Antibody substitutions against holo-[acyl-carrier-protein] synthase

An arginine stands out on a helix of Clostridium botulinum holo-[acyl-carrier-protein] synthase, between a cluster of phenylalanines and a polar stretch rich in asparagine. This surface is the target of the antibody Fv examined here. All structures and outcomes below are computed predictions, and none has been confirmed by experiment.

Target: MIKGIGTDIVEIERIKKAIESNPNFINRFFTEKEIEYFKLRKFNANTISGNFAAKEAVSKALGSGFRGFGLMDIEVLRDELGKPIVNLSDKLYKMFNLDNYNIFISISHSNTDAIAYAIIEVI

Starting design: VH: QVQLQQSGPRLVRPSQTLSLTCAISGDSITNSNVQWSWIRQSPSRGLEWLGRTNYNKKWFNYYAVSVKSRITVNPDTSRNQFTLQLNSVTPEDTALYYCARLLLTDKTSGFFDYWGQGTLVTVSS VL: QSALTQPASVSGSPGQSITISCTGTSSFIGRRYYVSWYQQHPDKAPKVLLYDDSKRPSGVSSRFSGSKSGNTASLTISGLQAEDQADYHCSSDADFFTYVFGGGTKLTVL

Backbone model:
Amino acid sequence: MIKGIGTDIVEIERIKKAIESNPNFINRFFTEKEIEYFKLRKFNANTISGNFAAKEAVSKALGSGFRGFGLMDIEVLRDELGKPIVNLSDKLYKMFNLDNYNIFISISHSNTDAIAYAIIEVI
Amino acid sequence: QVQLQQSGPRLVRPSQTLSLTCAISGDSITNSNVQWSWIRQSPSRGLEWLGRTNYNKKWFNYYAVSVKSRITVNPDTSRNQFTLQLNSVTPEDTALYYCARLLLTDKTSGFFDYWGQGTLVTVSS
Amino acid sequence: QSALTQPASVSGSPGQSITISCTGTSSFIGRRYYVSWYQQHPDKAPKVLLYDDSKRPSGVSSRFSGSKSGNTASLTISGLQAEDQADYHCSSDADFFTYVFGGGTKLTVL
């Protein structure tokens, strides 16, 4: 049973300008593991924008948006096959009682925008 | 100690340009850990952030949507100051104008730790 | 309209504790924000009391404390004193690059 869905779109140039204008932007919104992944991708703005959109989409799929938690509570990585995977902080698992839920995401982008889609499924 | 000293005219006619200057002492306008902002205050709108300039390897400007088409904030490194220019003013732009420094925290959230003395600008014929 | 909502006024007696709320409207930018609080006496520039929701800069009395739950931040003033009578403003970043202020709260000490 699908419990929630969320989508988000972000303009890649806005993310690029945010990174360039503020030396702490990446450290505020992304985990150390995400930053290590970005280093492997040479801080490609598409990749960073995709991860940002994915965090937003997950927050919408939870049904509240970012109420009581932030972007660092949602970690978006890739598995060995390159598939996007989501890790949540312990705080979110307790807050939304997620032990019996699966979360799936998909990320796509054009030259100008990144989009992400999130589905939360009851096991 | 950081001080922000404002200057500029207090009366501006409608349709003209409001221009204010904020001189900085005790810090450099190119300090990459801070941002240099203009904020105004009126009884009807309260405090309203207008825009900023900041330096991080190059200059960046950001403006509030409400004034974006009319505002320019310019740094002047040789004088260690920054200016506000607000074009095509109307009586609704009558307000107490402040410059302020935003100190970034290590979480990129910041707070306005130093404020200028304020300049009451009246827009009237 | 401000994206941050504060009560227009609050009052208390000397020695009491009061709390001023600051509630963000739902937007994706506001969910990453940290709130700062400013005190403003008549004819003076605002002065920061708290940043990052609850941290005090050097020189600010421990009578001022802050918290945040969900989209609502709170400033608590304990042991009210006559000089606490002022306007209080909350602020947060919005849309990555911009800042917003609440409408302000006038505190009257009776």

Numbering runs sequentially along each chain and follows no antibody scheme. That arginine, target Arg28, forms a salt bridge with light-chain Asp93. Light-chain Phe96 rests against target Phe25, Phe29 and Phe52, while the heavy chain covers target Glu20 and Ser21. Each variant is made from the current lead, initially the starting design, and compared with it.

Variant 1. Problem: What does heavy-chain Thr108Val do in CDR-H3? Solution: It is predicted to impair binding and is dropped. The threonine only grazes target Asn24 and Arg28. Valine has a similar shape without the hydroxyl, but the variant yields no reliable pose, so contacts cannot explain the loss.

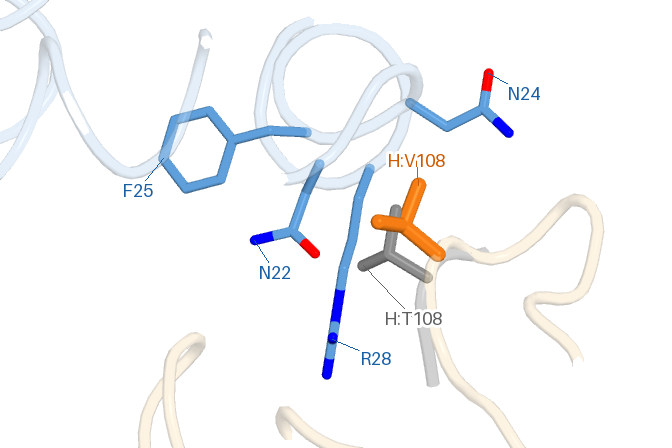
Heavy-chain Thr108Val, with the old side chain in gray, the new one in orange, and target Asn22, Asn24, Phe25 and Arg28 in blue. Only one of the repeated predictions is pictured each time, with dashes for its possible hydrogen bonds; some don't hold up in repeat predictions, and the text doesn't count them.

Variant 2. Problem: How does light-chain Phe97Leu fare in CDR-L3? Solution: It scores about level with the current lead, which stays. Phenylalanine lies against target Arg14 and Ala18, whereas leucine meets Lys17 in a shifted pose. New packing appears elsewhere while salt bridges to target Glu20 and Glu56 disappear, so gains and losses may cancel.

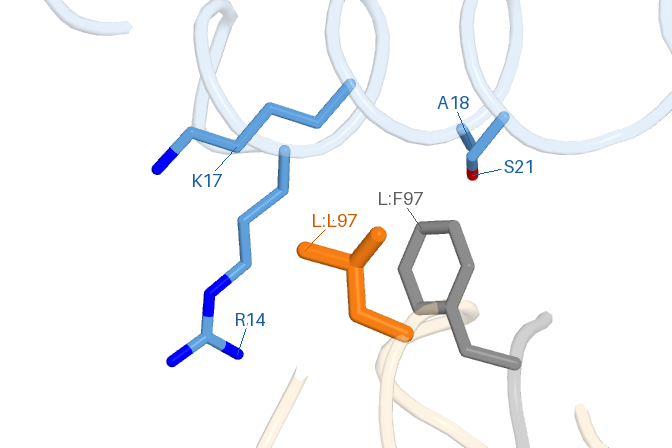
Light-chain Phe97Leu beside target Arg14, Lys17, Ala18 and Ser21.

Variant 3. Problem: What follows from heavy-chain Thr108Gly? Solution: Predicted affinity rises sharply, and this becomes the current lead. In place of threonine's glancing contacts, the glycine backbone hydrogen-bonds to target Asn22, and light-chain Phe97 gains packing against target Lys17. Removing the side chain probably gives the loop the room or flexibility to settle against the target.

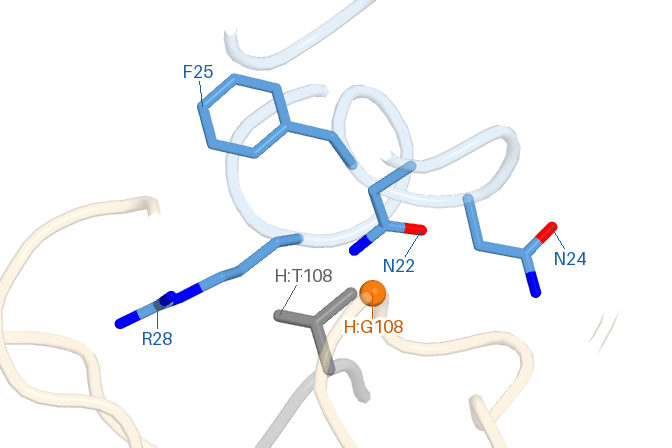
Heavy-chain Thr108Gly with target Asn22, Asn24, Phe25 and Arg28.

Variant 4. Problem: What happens when heavy-chain Asp106Arg accompanies light-chain Arg32Lys? Solution: Predicted binding hardly changes, and neither substitution is kept. Heavy-chain position 106 bonds to target Asn27 through its backbone, which may be why it tolerates a reversed charge. In CDR-L1, lysine keeps arginine's backbone hydrogen bond to target Arg28 but gives up its packing against Phe29, Gly70, Leu71 and Met72.

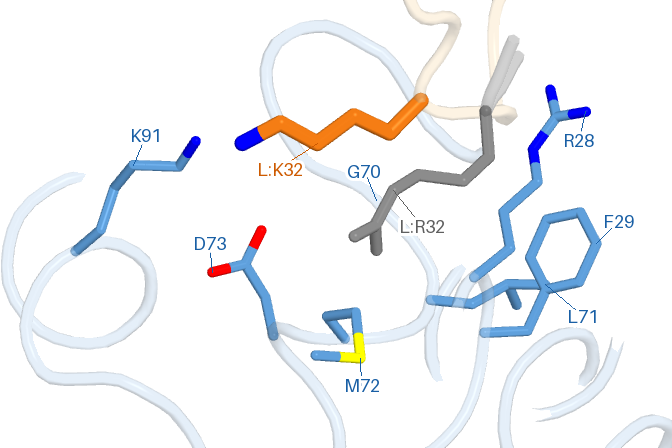
Light-chain Arg32Lys near target Arg28, Phe29, Gly70, Leu71 and Met72.

Variant 5. Problem: What comes of pairing light-chain Arg32Tyr with light-chain Phe97Leu? Solution: The pair is predicted to improve binding, and both enter the current lead. Tyrosine retains the contacts with target Arg28, Phe29 and Leu71, trades Gly70 and Met72 for Phe52 and Glu56, and hydrogen-bonds to that glutamate. A ring tipped with a hydroxyl suits a nonpolar patch with an acidic edge. Leucine touches target Lys17 and Ala18 as phenylalanine does, and heavy-chain Arg52 gains a hydrogen bond to target Ser21. This comparison alone cannot credit either substitution.

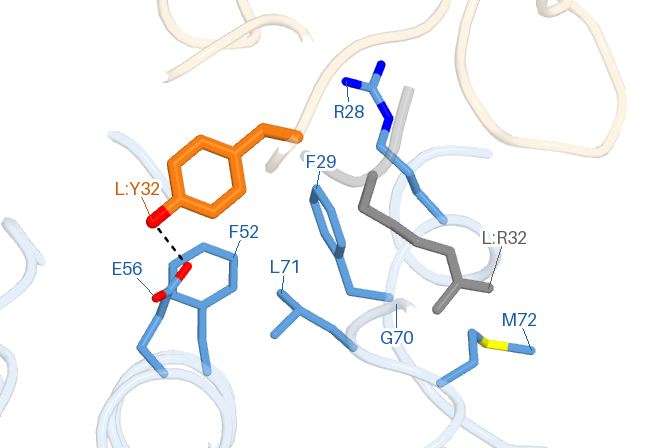
Light-chain Arg32Tyr among target Arg28, Phe29, Phe52, Glu56 and Leu71.

Variant 6. Problem: How do heavy-chain Phe60Met and light-chain Arg31Asp fare together? Solution: They score far below the current lead and are discarded. Methionine preserves the packing against target Glu20 and Ser21. Aspartate loses arginine's salt bridge to target Glu56 and its contact with Phe66, merely brushing Phe69 and Gly70. Light-chain Tyr32 and heavy-chain Leu104 also lose packing. Repulsion from target Glu56 is plausible, but either substitution could contribute.

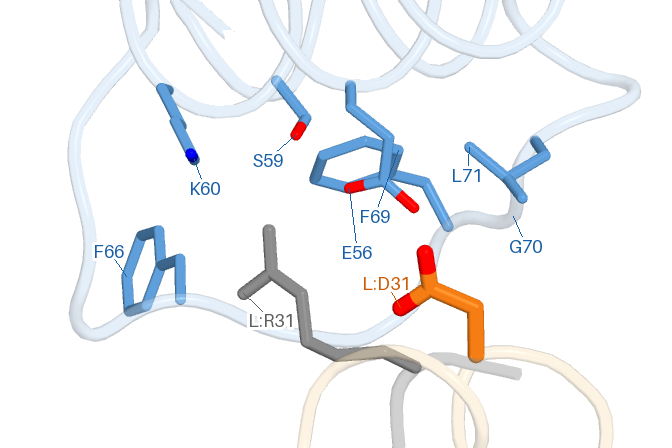
Light-chain Arg31Asp with target Glu56, Phe66, Phe69 and Gly70.

Variant 7. Problem: What does heavy-chain Phe60Leu do in CDR-H2? Solution: Predicted affinity falls, so phenylalanine stays. Leucine still lies against target Glu20 and Ser21, and heavy-chain Gln35 gains a hydrogen bond to that serine's backbone, but heavy-chain Leu104 loses its packing against target Pro23. The methionine variant shows these changes too, suggesting that the flat ring seats the heavy chain better than either nonaromatic replacement.

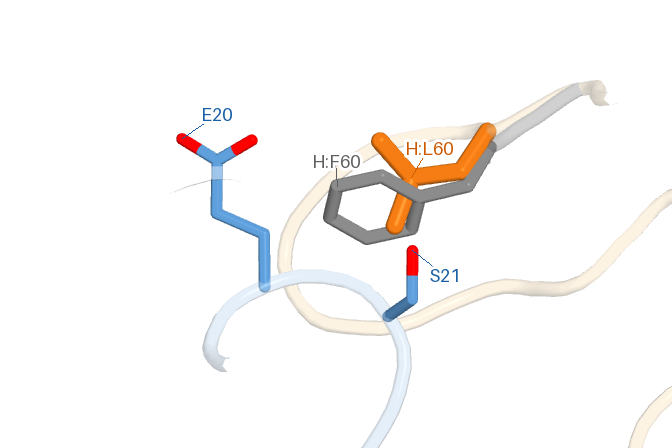
Heavy-chain Phe60Leu beside target Glu20 and Ser21.

Variant 8. Problem: What if light-chain Tyr32Arg restores the original residue? Solution: Predicted affinity holds about steady, and the current lead keeps tyrosine. Arginine gives up target Phe29 and Leu71, still contacts Arg28 and Phe52, and forms salt bridges with Asp8 and Glu56. Charge pairing seems able to replace the ring's packing. This hints that light-chain Leu97 contributes to the gain in variant 5, although it is neutral in the starting design.

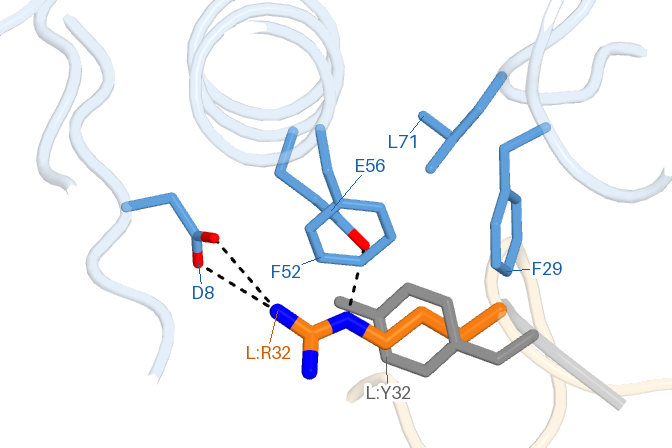
Light-chain Tyr32Arg with target Asp8, Phe29, Phe52, Glu56 and Leu71.

Variant 9. Problem: What is the joint effect of heavy-chain Arg52Ser and Leu104Ser? Solution: The variant is far less likely to bind, by the model, and is set aside. The arginine's hydrogen bond to target Ser21 and the leucine's packing against target Asn22 and Pro23 vanish, and the antibody adopts a different pose. Heavy-chain Ser52 finds no lasting partner, while Ser104 only skims target Arg28. Serine is probably too short for these roles, though the two effects cannot be separated.

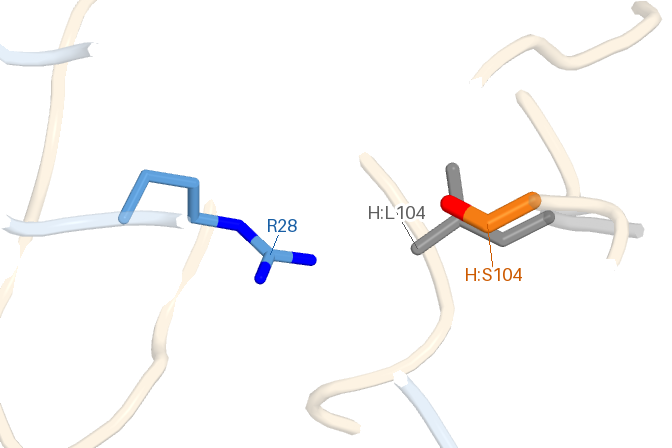
Heavy-chain Leu104Ser near target Arg28, with the previous binder overlaid on the new pose.

Variant 10. Problem: How does heavy-chain Asp106Thr compare? Solution: It scores about the same and is not adopted. The backbone hydrogen bond to target Asn27 persists, and light-chain Asp95 gains a salt bridge to target Arg14 without evident benefit. Since aspartate, arginine and threonine all make the same backbone contact, the side chain appears to matter little.

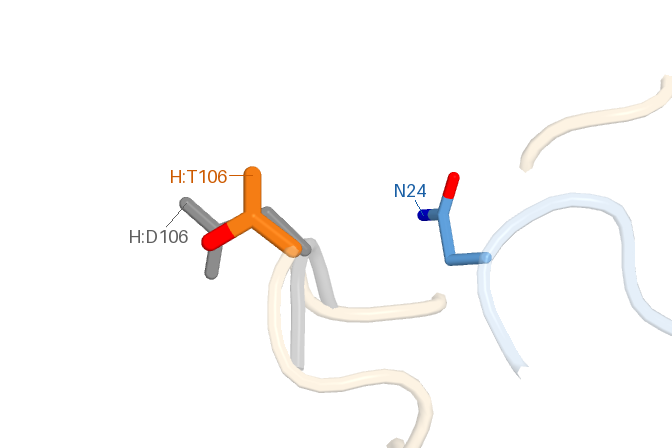
Heavy-chain Asp106Thr near target Asn24.

Variant 11. Problem: What does heavy-chain Asn33Gln do in CDR-H1? Solution: It scores above the current lead and replaces it. Asparagine makes no consistent contact, whereas glutamine hydrogen-bonds to target Asn24. The extra methylene probably brings the same amide group within reach of a partner.

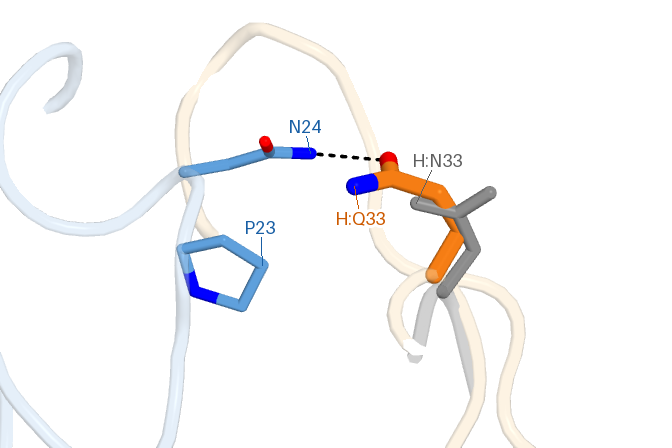
Heavy-chain Asn33Gln beside target Pro23 and Asn24.

Variant 12. Problem: What results from light-chain Arg31Gly with light-chain Phe96Leu? Solution: The pair is predicted to impair binding and is not carried forward. Glycine forfeits the salt bridge to target Glu56. Leucine still reaches target Phe25 and Phe29, but not Arg14, Ile15 or Phe52. Heavy-chain backbone hydrogen bonds to target Asn27 and Arg28 also disappear. Lost charge pairing, thinner hydrophobic packing or both may be responsible.

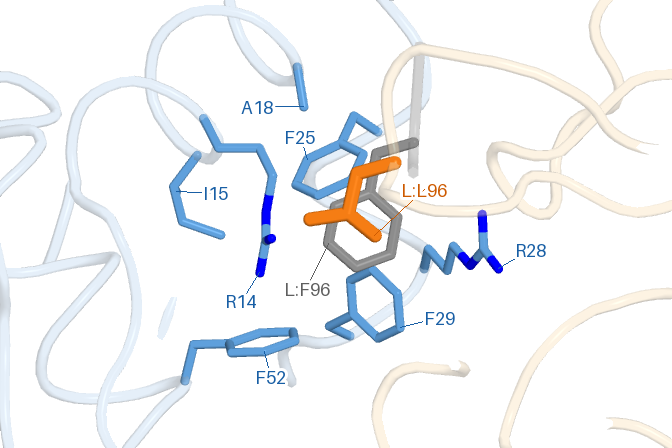
Light-chain Phe96Leu among target Arg14, Ile15, Phe25, Phe29 and Phe52.

Variant 13. Problem: How does light-chain Tyr32Arg fare with heavy-chain Gln33 in place? Solution: Predicted binding is again essentially unchanged, and tyrosine remains. Arginine turns the hydrogen bond with target Glu56 into a salt bridge, and contacts target Phe52 and Arg28 instead of Phe29 and Leu71. Heavy-chain Asp106 loses its backbone bond to target Asn27. The two side chains seem to be comparable ways of engaging this patch.

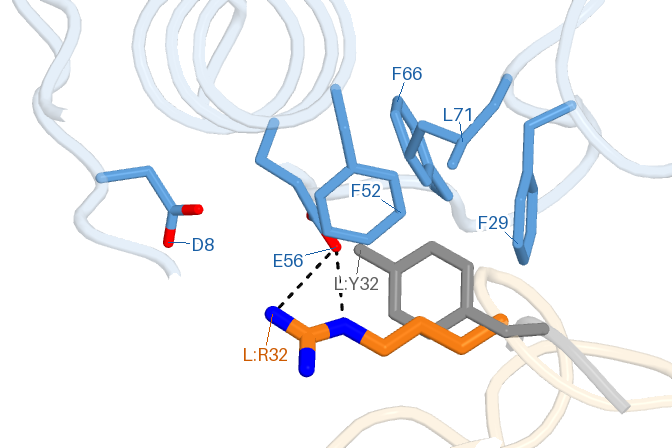
Light-chain Tyr32Arg near target Phe29, Phe52, Glu56 and Leu71.

Variant 14. Problem: What follows from heavy-chain Gly108Leu? Solution: Predicted affinity falls steeply, so glycine stays. Leucine presses against target Arg28 and Phe29, but glycine's backbone hydrogen bonds to target Asn22 and Arg28 are lost. Heavy-chain Asp106 and light-chain Tyr34 and Phe96 lose contacts as well. Taken with the threonine and valine results, this suggests that bulk here keeps the loop backbone from its partners.

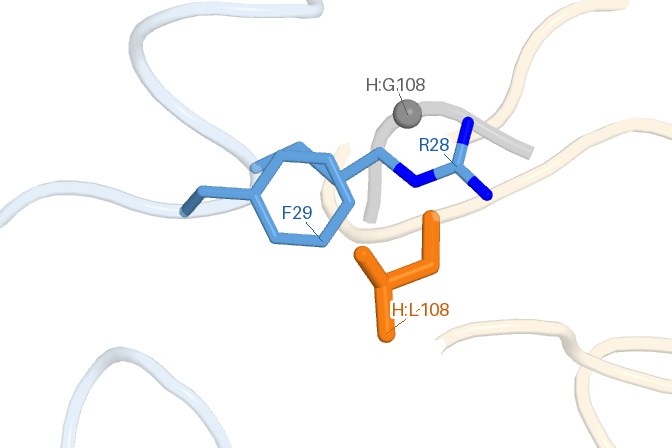
Heavy-chain Gly108Leu beside target Arg28 and Phe29, with the previous binder overlaid on the new pose.

The best design is variant 11, which scores far above the start and has a confidently predicted interface. It carries heavy-chain Asn33Gln and Thr108Gly, and light-chain Arg32Tyr and Phe97Leu.

Final design: VH: QVQLQQSGPRLVRPSQTLSLTCAISGDSITNSQVQWSWIRQSPSRGLEWLGRTNYNKKWFNYYAVSVKSRITVNPDTSRNQFTLQLNSVTPEDTALYYCARLLLTDKGSGFFDYWGQGTLVTVSS VL: QSALTQPASVSGSPGQSITISCTGTSSFIGRYYYVSWYQQHPDKAPKVLLYDDSKRPSGVSSRFSGSKSGNTASLTISGLQAEDQADYHCSSDADFLTYVFGGGTKLTVL

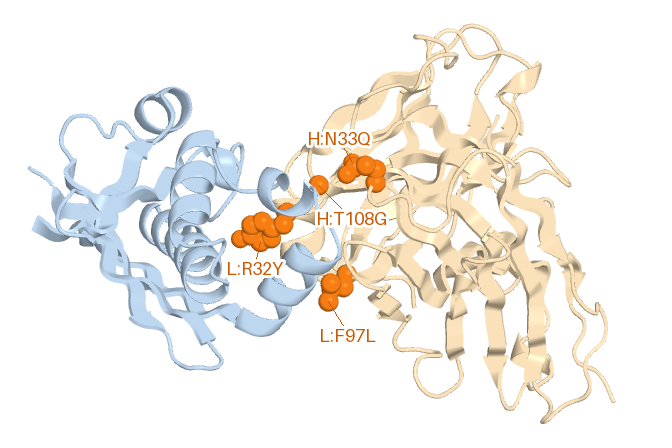
The whole final complex, with the target in pale blue, the binder in pale orange and side chains that differ from the start as orange spheres.

Along the target's polar stretch, the predictions favor a close backbone approach by CDR-H3. That means glycine at heavy-chain 108, avoiding threonine, valine and leucine. They also favor glutamine at heavy-chain 33 to reach target Asn24, and phenylalanine over leucine at heavy-chain 60, against target Glu20 and Ser21. Heavy-chain Arg52 and Leu104 supply a long hydrogen-bond donor and nonpolar packing, and shortening both to serine is strongly disfavored.

Around the target's phenylalanine cluster, the predictions favor a large aromatic at light-chain 96 and a positive charge at light-chain 31 facing target Glu56, although both preferences rest on paired substitutions. Light-chain Asp93 and Asp95 pair with target Arg28 and Arg14 but are untested. There is more latitude at light-chain 32, where tyrosine or arginine can engage target Glu56, at light-chain 97, where leucine serves at least as well as phenylalanine, and at heavy-chain 106, whose modelled contact comes from the backbone.